Researcher: What stands out on this target, a response regulator transcription factor from Devosia, is a loop tryptophan offering a broad aromatic face. The binder is an 82-residue minibinder.
Target: MTSRVHSIAILAANPAFSSILADMLQAERGHRVPCFTEVEALTTFMVISPVDIVLLDADAEGGRELAQQLRHQPRLANPFVQIVALTRANPAFHRPLLAAGADLVLPKPVAPARLLAAVDGLLIGEQRSVVNWVGPALSAPTETRPLSTDNVVQLFPRRQD
Starting binder: MPRVRVYEARDAEGRVYVVEIDPRVRVYVYKRDGWLIADVLIGGRVYELKRRWNNPEELDEEYARRIAEIAASIIRRRIEAQ

Modelled complex:
Amino acid sequence: MTSRVHSIAILAANPAFSSILADMLQAERGHRVPCFTEVEALTTFMVISPVDIVLLDADAEGGRELAQQLRHQPRLANPFVQIVALTRANPAFHRPLLAAGADLVLPKPVAPARLLAAVDGLLIGEQRSVVNWVGPALSAPTETRPLSTDNVVQLFPRRQD
Amino acid sequence: MPRVRVYEARDAEGRVYVVEIDPRVRVYVYKRDGWLIADVLIGGRVYELKRRWNNPEELDEEYARRIAEIAASIIRRRIEAQ
Repeated sequence: MTSRVHSIAILAANPAFSSILADMLQAERGHRVPCFTEVEALTTFMVISPVDIVLLDADAEGGRELAQQLRHQPRLANPFVQIVALTRANPAFHRPLLAAGADLVLPKPVAPARLLAAVDGLLIGEQRSVVNWVGPALSAPTETRPLSTDNVVQLFPRRQD
Repeated sequence: MPRVRVYEARDAEGRVYVVEIDPRVRVYVYKRDGWLIADVLIGGRVYELKRRWNNPEELDEEYARRIAEIAASIIRRRIEAQ
């Protein structure tokens, strides 16, 4: 399987912190890693340019609300962006971030290897085709034009090898 | 304008939008278990994109069409890059 270069945006108030993470992701994986210190700049960028992952400093100003804002933004170039929230907060307080729309919450300080593994895991899931897709069990549409793909859905094997 | 066709169907979990982008690309857009899901059927394969659906707004035809077009574009780009 071939892998591709991804876009991973970082929102953090401290440019030194962002640069360290960006340099690591670029050096170890070759990703594009645009960095932002302000929510509005990140959001404007994401409307124009598809981003695969946002690494969000949830302790920065506006950071806790960003996951919810992104999930409610109808004009993102990639509405399927995955969100990793980074926070110093006690794990008991991670649930609100997940409820807001983050896919993963990591404690700060974050070990480089842990961040790389998290990013890799999110991207691997994004690249796979579904081998045993069953799909929704559709009833006939109210229109008289059922999709010929009914055959495609029923031709796929079950969800296991 | 283009001949993207959208059909509304149902399963046990609710509405499913079926979007025919062109004769070779179809996308199923639906909600399941707190996710917004786009299953892209192209080239004899199915590729699934999903994100958390925390939005109180109901999934409607216009949004489903937009999601399907974006999902198809994402998958085509990934296939061509390989």
That tryptophan is W133. What meets it?

Modeller: Binder strands, through Y28, D39, L41 and V46; D39 also hydrogen-bonds to it. Nearby, V16, Y28 and Y30 cover target P136. At the other end, binder L49, R51 and I67 meet target F80, and helix residue R78 pairs with target E126. All of this is computed: the structures are model-generated, and binding effects are predicted by scoring those interfaces, not measured.

Researcher: Take E48Y on strand 5 and I70D on the helix. How does this mutant fare against the incumbent?

Modeller: Far worse, by prediction. In the incumbent, E48 only grazes target V130, while I70 rests on target P79. The model finds no reliable placement for the mutant, so its new contacts are unknown. One likely problem is D70, which puts a charge where a greasy side chain met a proline. The incumbent stays.

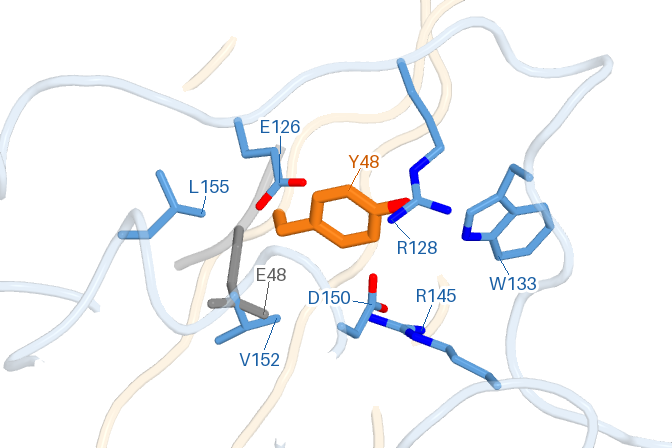
Close-up of E48Y, with the old side chain gray, the new one orange and target residues, including R128 and W133, blue. Dashes in these pictures mark polar contacts in a single prediction; the text counts only contacts that most of the models share.

Researcher: Next, V16T and Y28R on neighbouring strands, plus I67P in the helix. Is this mutant a tighter or a looser binder?

Modeller: Much looser, the model predicts. V16 packs against target P136 and L138, Y28 against W133 and P136, and I67 against P79 and F80. With all three swapped, the docking is no longer dependable. Proline tends to disrupt helices, so I67P may contribute, but the swaps can't be separated. None is kept.

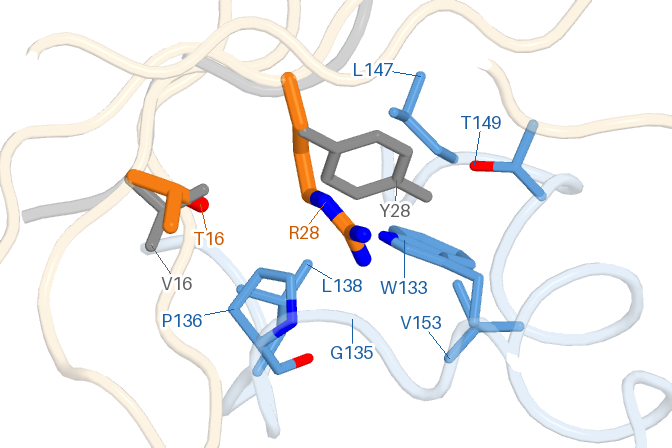
Close-up of Y28R and V16T laid onto the earlier design's pose, with target W133, P136 and L138.

Researcher: D11F in a loop and V46L on strand 5 both add hydrophobic bulk. Is that mutant a poorer binder than the incumbent?

Modeller: Yes, a poorer one by prediction. F11 gains target L138, where D11 only brushed P136 and A137. L46 keeps the backbone hydrogen bond to V130 and the W133 contact, and adds F156. But the pose shifts, and V16, Y28 and Y30 all lose P136. The added bulk probably costs more contact than it brings. The incumbent remains.

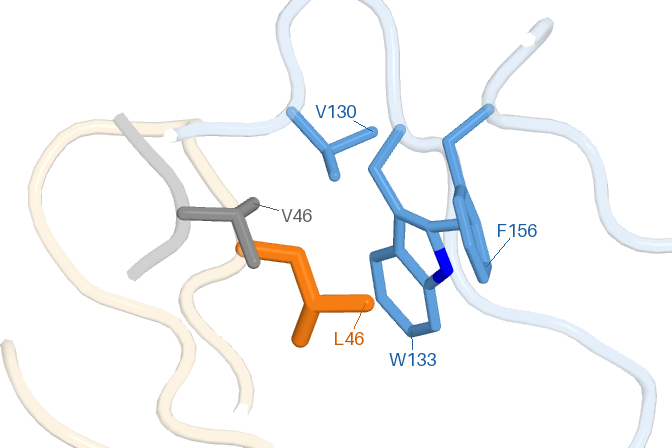
Close-up of V46L beside target V130, W133 and F156.

Researcher: What do R51L on strand 5 and R78M on the helix do to affinity?

Modeller: Together they lower it, in the model's estimate. R51 hydrogen-bonds to the backbone of target R71 and packs on R71, P79 and F80; L51 keeps only P79 and F80. R78 has a salt bridge to target E126 and a hydrogen bond to its backbone; M78 merely packs on Q127. Losing those polar links plausibly hurts, even though N55 gains a backbone hydrogen bond to target H72. Neither swap is kept.

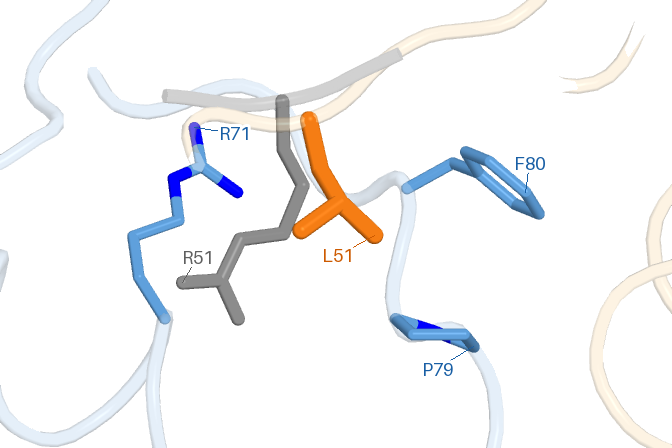
Close-up of R51L with target R71, P79 and F80.

Researcher: Now D39I on strand 4, E48L on strand 5 and R77I on the helix. Stronger or weaker than the incumbent?

Modeller: Weaker, as predicted. I39 still packs on W133 but can't replace D39's hydrogen bond to it. L48 grazes target R128 instead of V130. R77 packs on target R4 despite their like charges, and I77 scarcely reaches it. The lost hydrogen bond is a reasonable suspect, not an isolated cause. The incumbent holds.

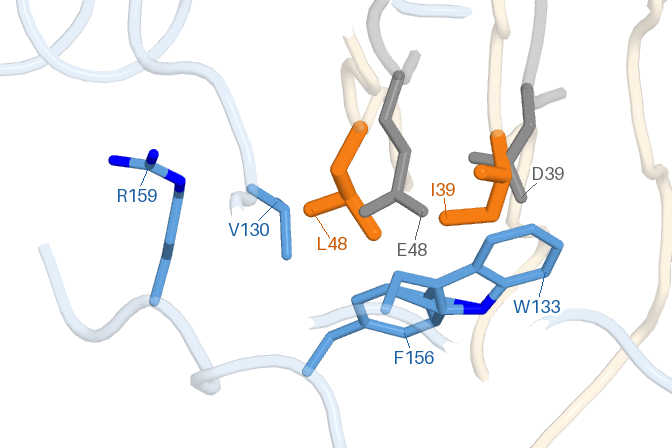
Close-up of E48L and D39I near target V130, W133, F156 and R159.

Researcher: Y7R on strand 1, L41F on strand 4 and I74F on the helix: how does this mutant fare?

Modeller: Far worse, according to the predictions. Y7 has no steady target contact, L41 packs on W133 and T149, and I74 just reaches N78 and F80. The mutant's pose is unreliable, and the old contacts don't explain so large a drop. All three swaps are dropped.

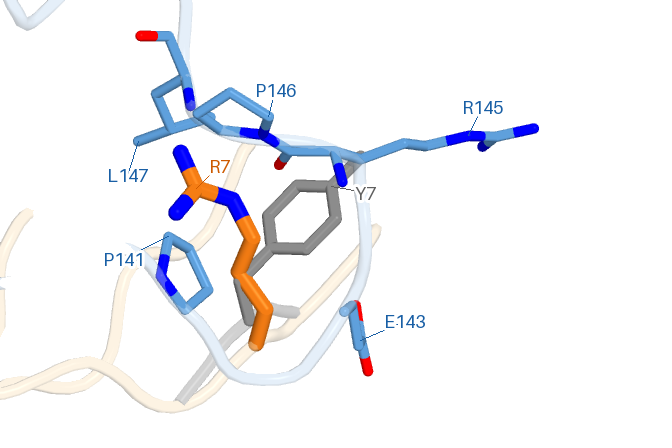
Close-up of Y7R laid onto the earlier design's pose, with target E143, R145 and P146 among the residues drawn.

Researcher: Try R51Y on strand 5 with I74E on the helix. Tighter or looser?

Modeller: Looser by a wide margin, the model predicts. R51Y removes the arginine that bonds to R71's backbone, and I74E puts a charge near F80. Either could hurt, but with no trustworthy pose the contacts can't say which. The incumbent stands.

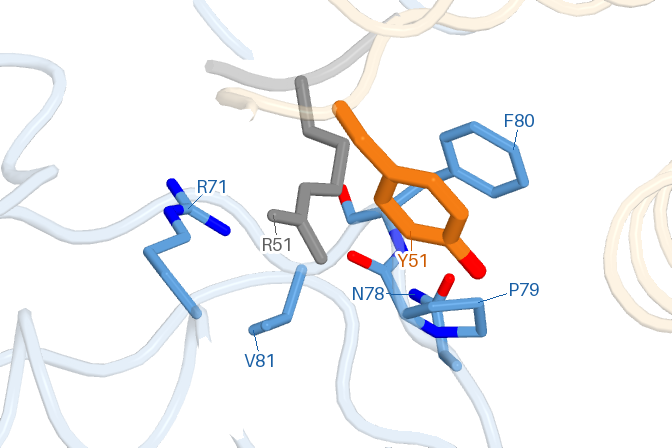
Close-up of R51Y laid onto the earlier design's pose, around target R71, P79 and F80.

Researcher: N55A trims a loop residue, and Y63R puts a charge on the helix. Is this mutant a poorer binder?

Modeller: No, a better one by prediction. N55 packs on target H72, whereas A55 packs on P74. Y63 makes no steady contact, but R63 hydrogen-bonds to the backbone of P74 and L76 and packs on R75. The pose also shifts: L36 gains P79 and F80, E57 gains P74, and I70 loses P79. R63's new hydrogen bonds probably help, though N55A may share the credit. Both swaps carry forward in the new incumbent.

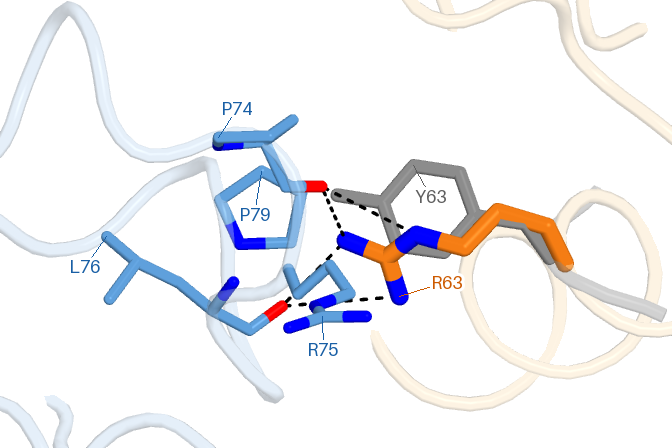
Close-up of Y63R with the old binder laid onto the new pose, near target P74, R75 and L76.

Researcher: On that incumbent, what do L36N and A38V on strand 4, with R45Y on strand 5, do to affinity?

Modeller: They lower it sharply, by prediction. L36 covers P79 and F80, A38 touches F80, and R45 packs on S129. The mutant has no dependable pose. N36 is a polar side chain at a hydrophobic patch, which may be part of the trouble. None of the three is adopted.

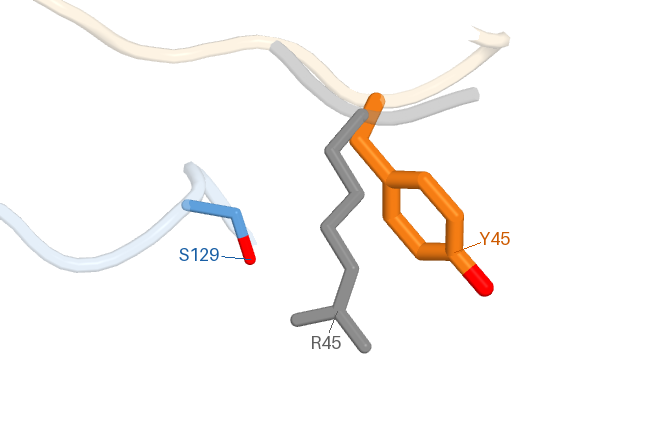
Close-up of R45Y laid onto the earlier design's pose, beside target S129.

Researcher: M1S at the terminus, E48R on strand 5 and N54Y in a loop. Stronger or weaker?

Modeller: Stronger, the model predicts. N54 packs on target H72, and Y54 covers both R71 and H72. R48 only skims V130, W133 and V134, and residue 1 has no steady contact either way. As the pose shifts, Q82 gains a hydrogen bond to Q127's backbone, while E61 loses L147. The broader aromatic contact from Y54 is the likeliest help, but the swaps aren't isolated. All three join N55A and Y63R in the incumbent.

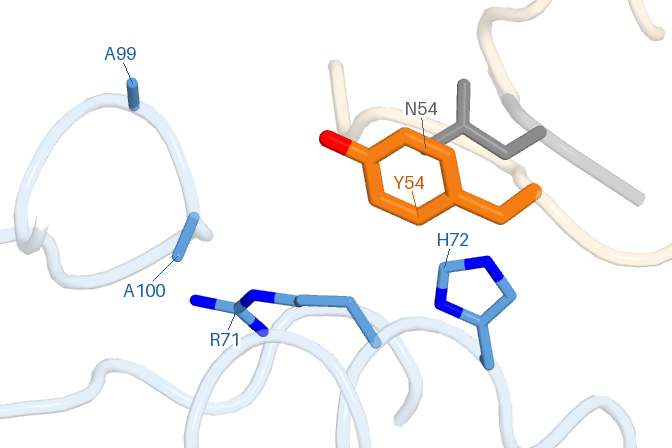
Close-up of N54Y with target R71, H72, A99 and A100.

Researcher: Next, R45V on strand 5, with I67V and R78L on the helix. How does it fare?

Modeller: Far worse, in the model's ranking. V45 loses S129, V67 keeps F80, and L78 keeps I124 but loses G125. The pose shifts too: Y28 and Y30 lose P136, and V46 loses its backbone hydrogen bond to V130. Those wider losses probably matter more than R51's new hydrogen bonds to the backbone of F80 and V81. The incumbent stays.

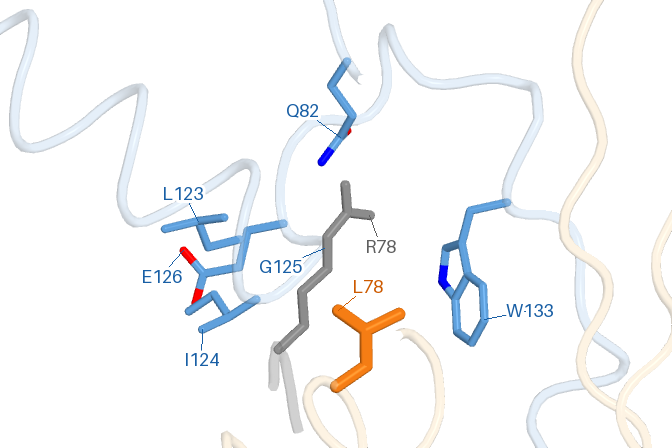
Close-up of R78L near target I124, G125 and E126.

Researcher: Y47K on strand 5, with A71T and R78M on the helix: tighter or looser?

Modeller: Much looser, by prediction. Y47 packs on target R128 and S129, but K47 holds neither, perhaps because its positive charge is unwelcome near R128. T71 still only skims F80, and M78 keeps G125 but not I124. R45, R63 and I74 each lose a contact as well. No swap is kept.

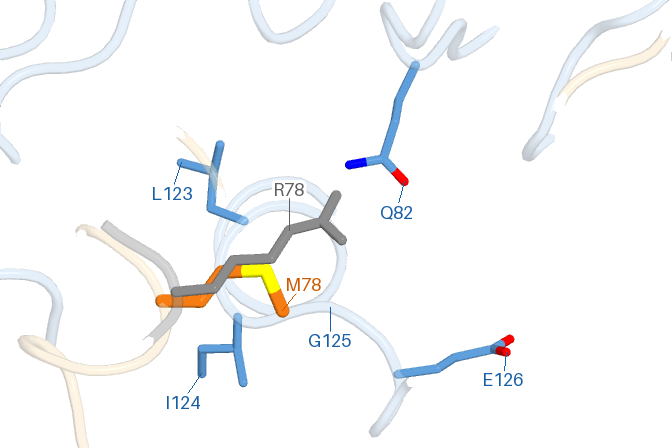
Close-up of R78M with target L123, I124, G125 and E126.

Researcher: L41F on strand 4, with I74V and R78Q on the helix. A poorer binder?

Modeller: Yes, predicted to be poorer. F41 still packs on W133, and Q78 even adds a hydrogen bond to G125's backbone. But the smaller V74 no longer packs on F80, R77 loses its hydrogen bond to target H6, and Q82 stops packing on Q127. Those losses may outweigh the gain. The incumbent remains.

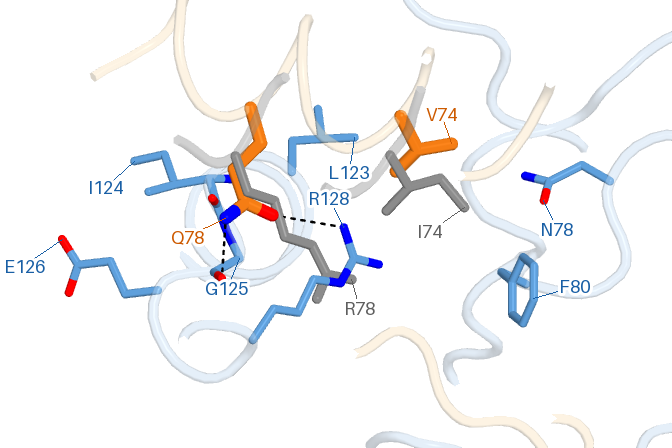
Close-up of R78Q and I74V with target F80, I124, G125 and R128.

Researcher: What do L36H on strand 4 and K50R on strand 5 do to affinity?

Modeller: They lower it greatly, the model suggests. L36 packs on P79 and F80, while H36 barely reaches F80. R50 changes little directly, but the shifted pose costs R51 its salt bridge to target D103, and W53 and A55 their packing on P74. Replacing leucine with a more polar side chain at this greasy patch is a plausible cause. Neither swap is kept.

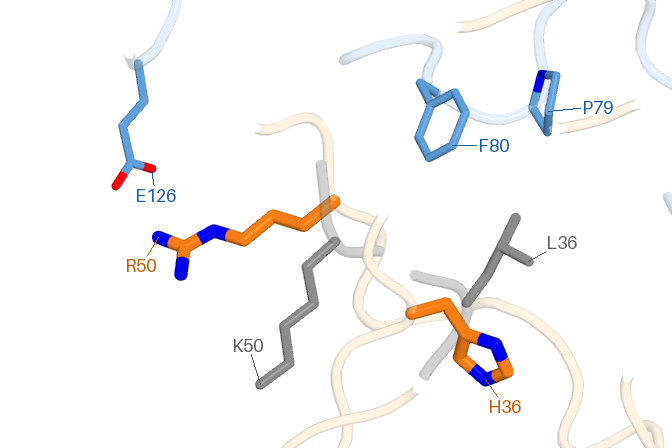
Close-up of L36H and K50R near target P79, F80 and E126.

Researcher: D39E and L41F on strand 4, with R77I on the helix. Stronger or weaker?

Modeller: Far weaker, by prediction. E39 keeps the charge but loses W133 altogether, and F41 moves from W133 to A137. R77 has a salt bridge to target D52 and a hydrogen bond to H6; I77 can make neither and packs only on R4. Losing these polar contacts likely hurts, though the pose shifts as well. The incumbent holds.

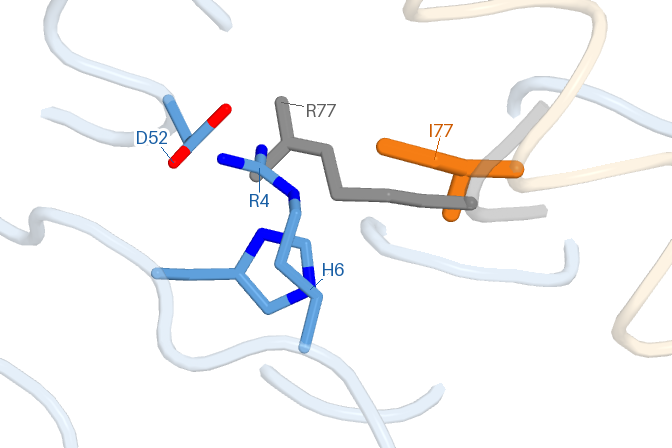
Close-up of R77I with target R4, H6 and D52.

Researcher: And R10W on strand 1, D39Y on strand 4 and I74H on the helix?

Modeller: Far worse than the incumbent, the predictions say. R10 pairs with target S139 backbone to backbone, D39 hydrogen-bonds to W133, and I74 packs on F80. The mutant yields no reliable pose, so the contacts can't show which swap does the damage. The incumbent is unchanged.

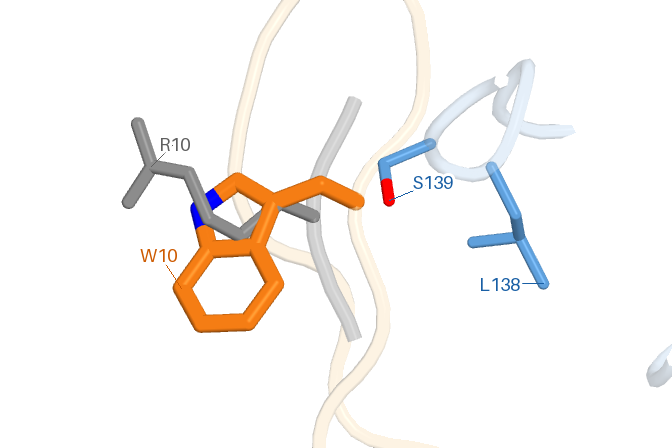
Close-up of R10W laid onto the earlier design's pose, by target L138 and S139.

Researcher: Which design is best overall, then?

Modeller: The one carrying M1S, E48R, N54Y, N55A and Y63R, predicted to bind far better than the start.
Final binder: SPRVRVYEARDAEGRVYVVEIDPRVRVYVYKRDGWLIADVLIGGRVYRLKRRWYAPEELDEERARRIAEIAASIIRRRIEAQ

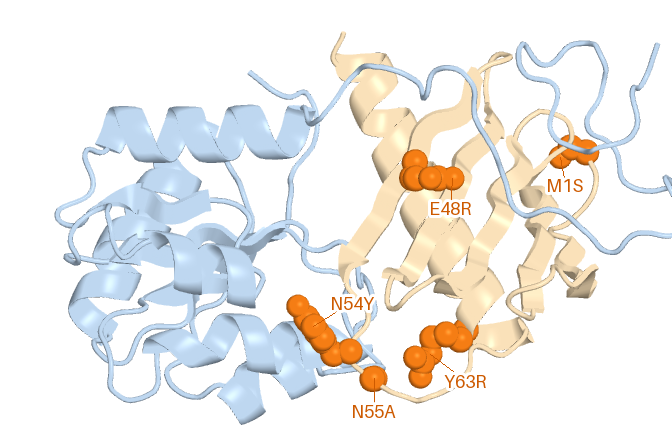
The whole final complex, target pale blue and binder pale orange, with side chains that differ from the start as orange spheres.

Researcher: So what does this target want from a binder?

Modeller: The predictions favor three things. Around W133, P136 and L138, they favor keeping the strand face of V16, Y28, Y30, L41 and V46, with D39 hydrogen-bonding to W133. Swaps to I, E or Y at D39 all sit in losing mutants, as does every L41F.

Around P79 and F80, they favor fitted aliphatic side chains at L36, I67 and I74. Polar swaps at L36 lose each time, and so do F, E, V and H at I74.

Around the rim, they favor arginines that reach polar partners: R51 near R71 and D103, R63 at P74's backbone, and R77 at H6 and D52. Y54 adds aromatic cover over R71 and H72. R78 is less clear: L, M and Q all lose there, yet Q78 gains a hydrogen bond.

What to avoid is charge or polarity against the greasy patches, and extra bulk that shifts the pose. Nearly every lesson comes from swaps made together, so each is a lead to test singly, and whether any of these designs really binds is unknown.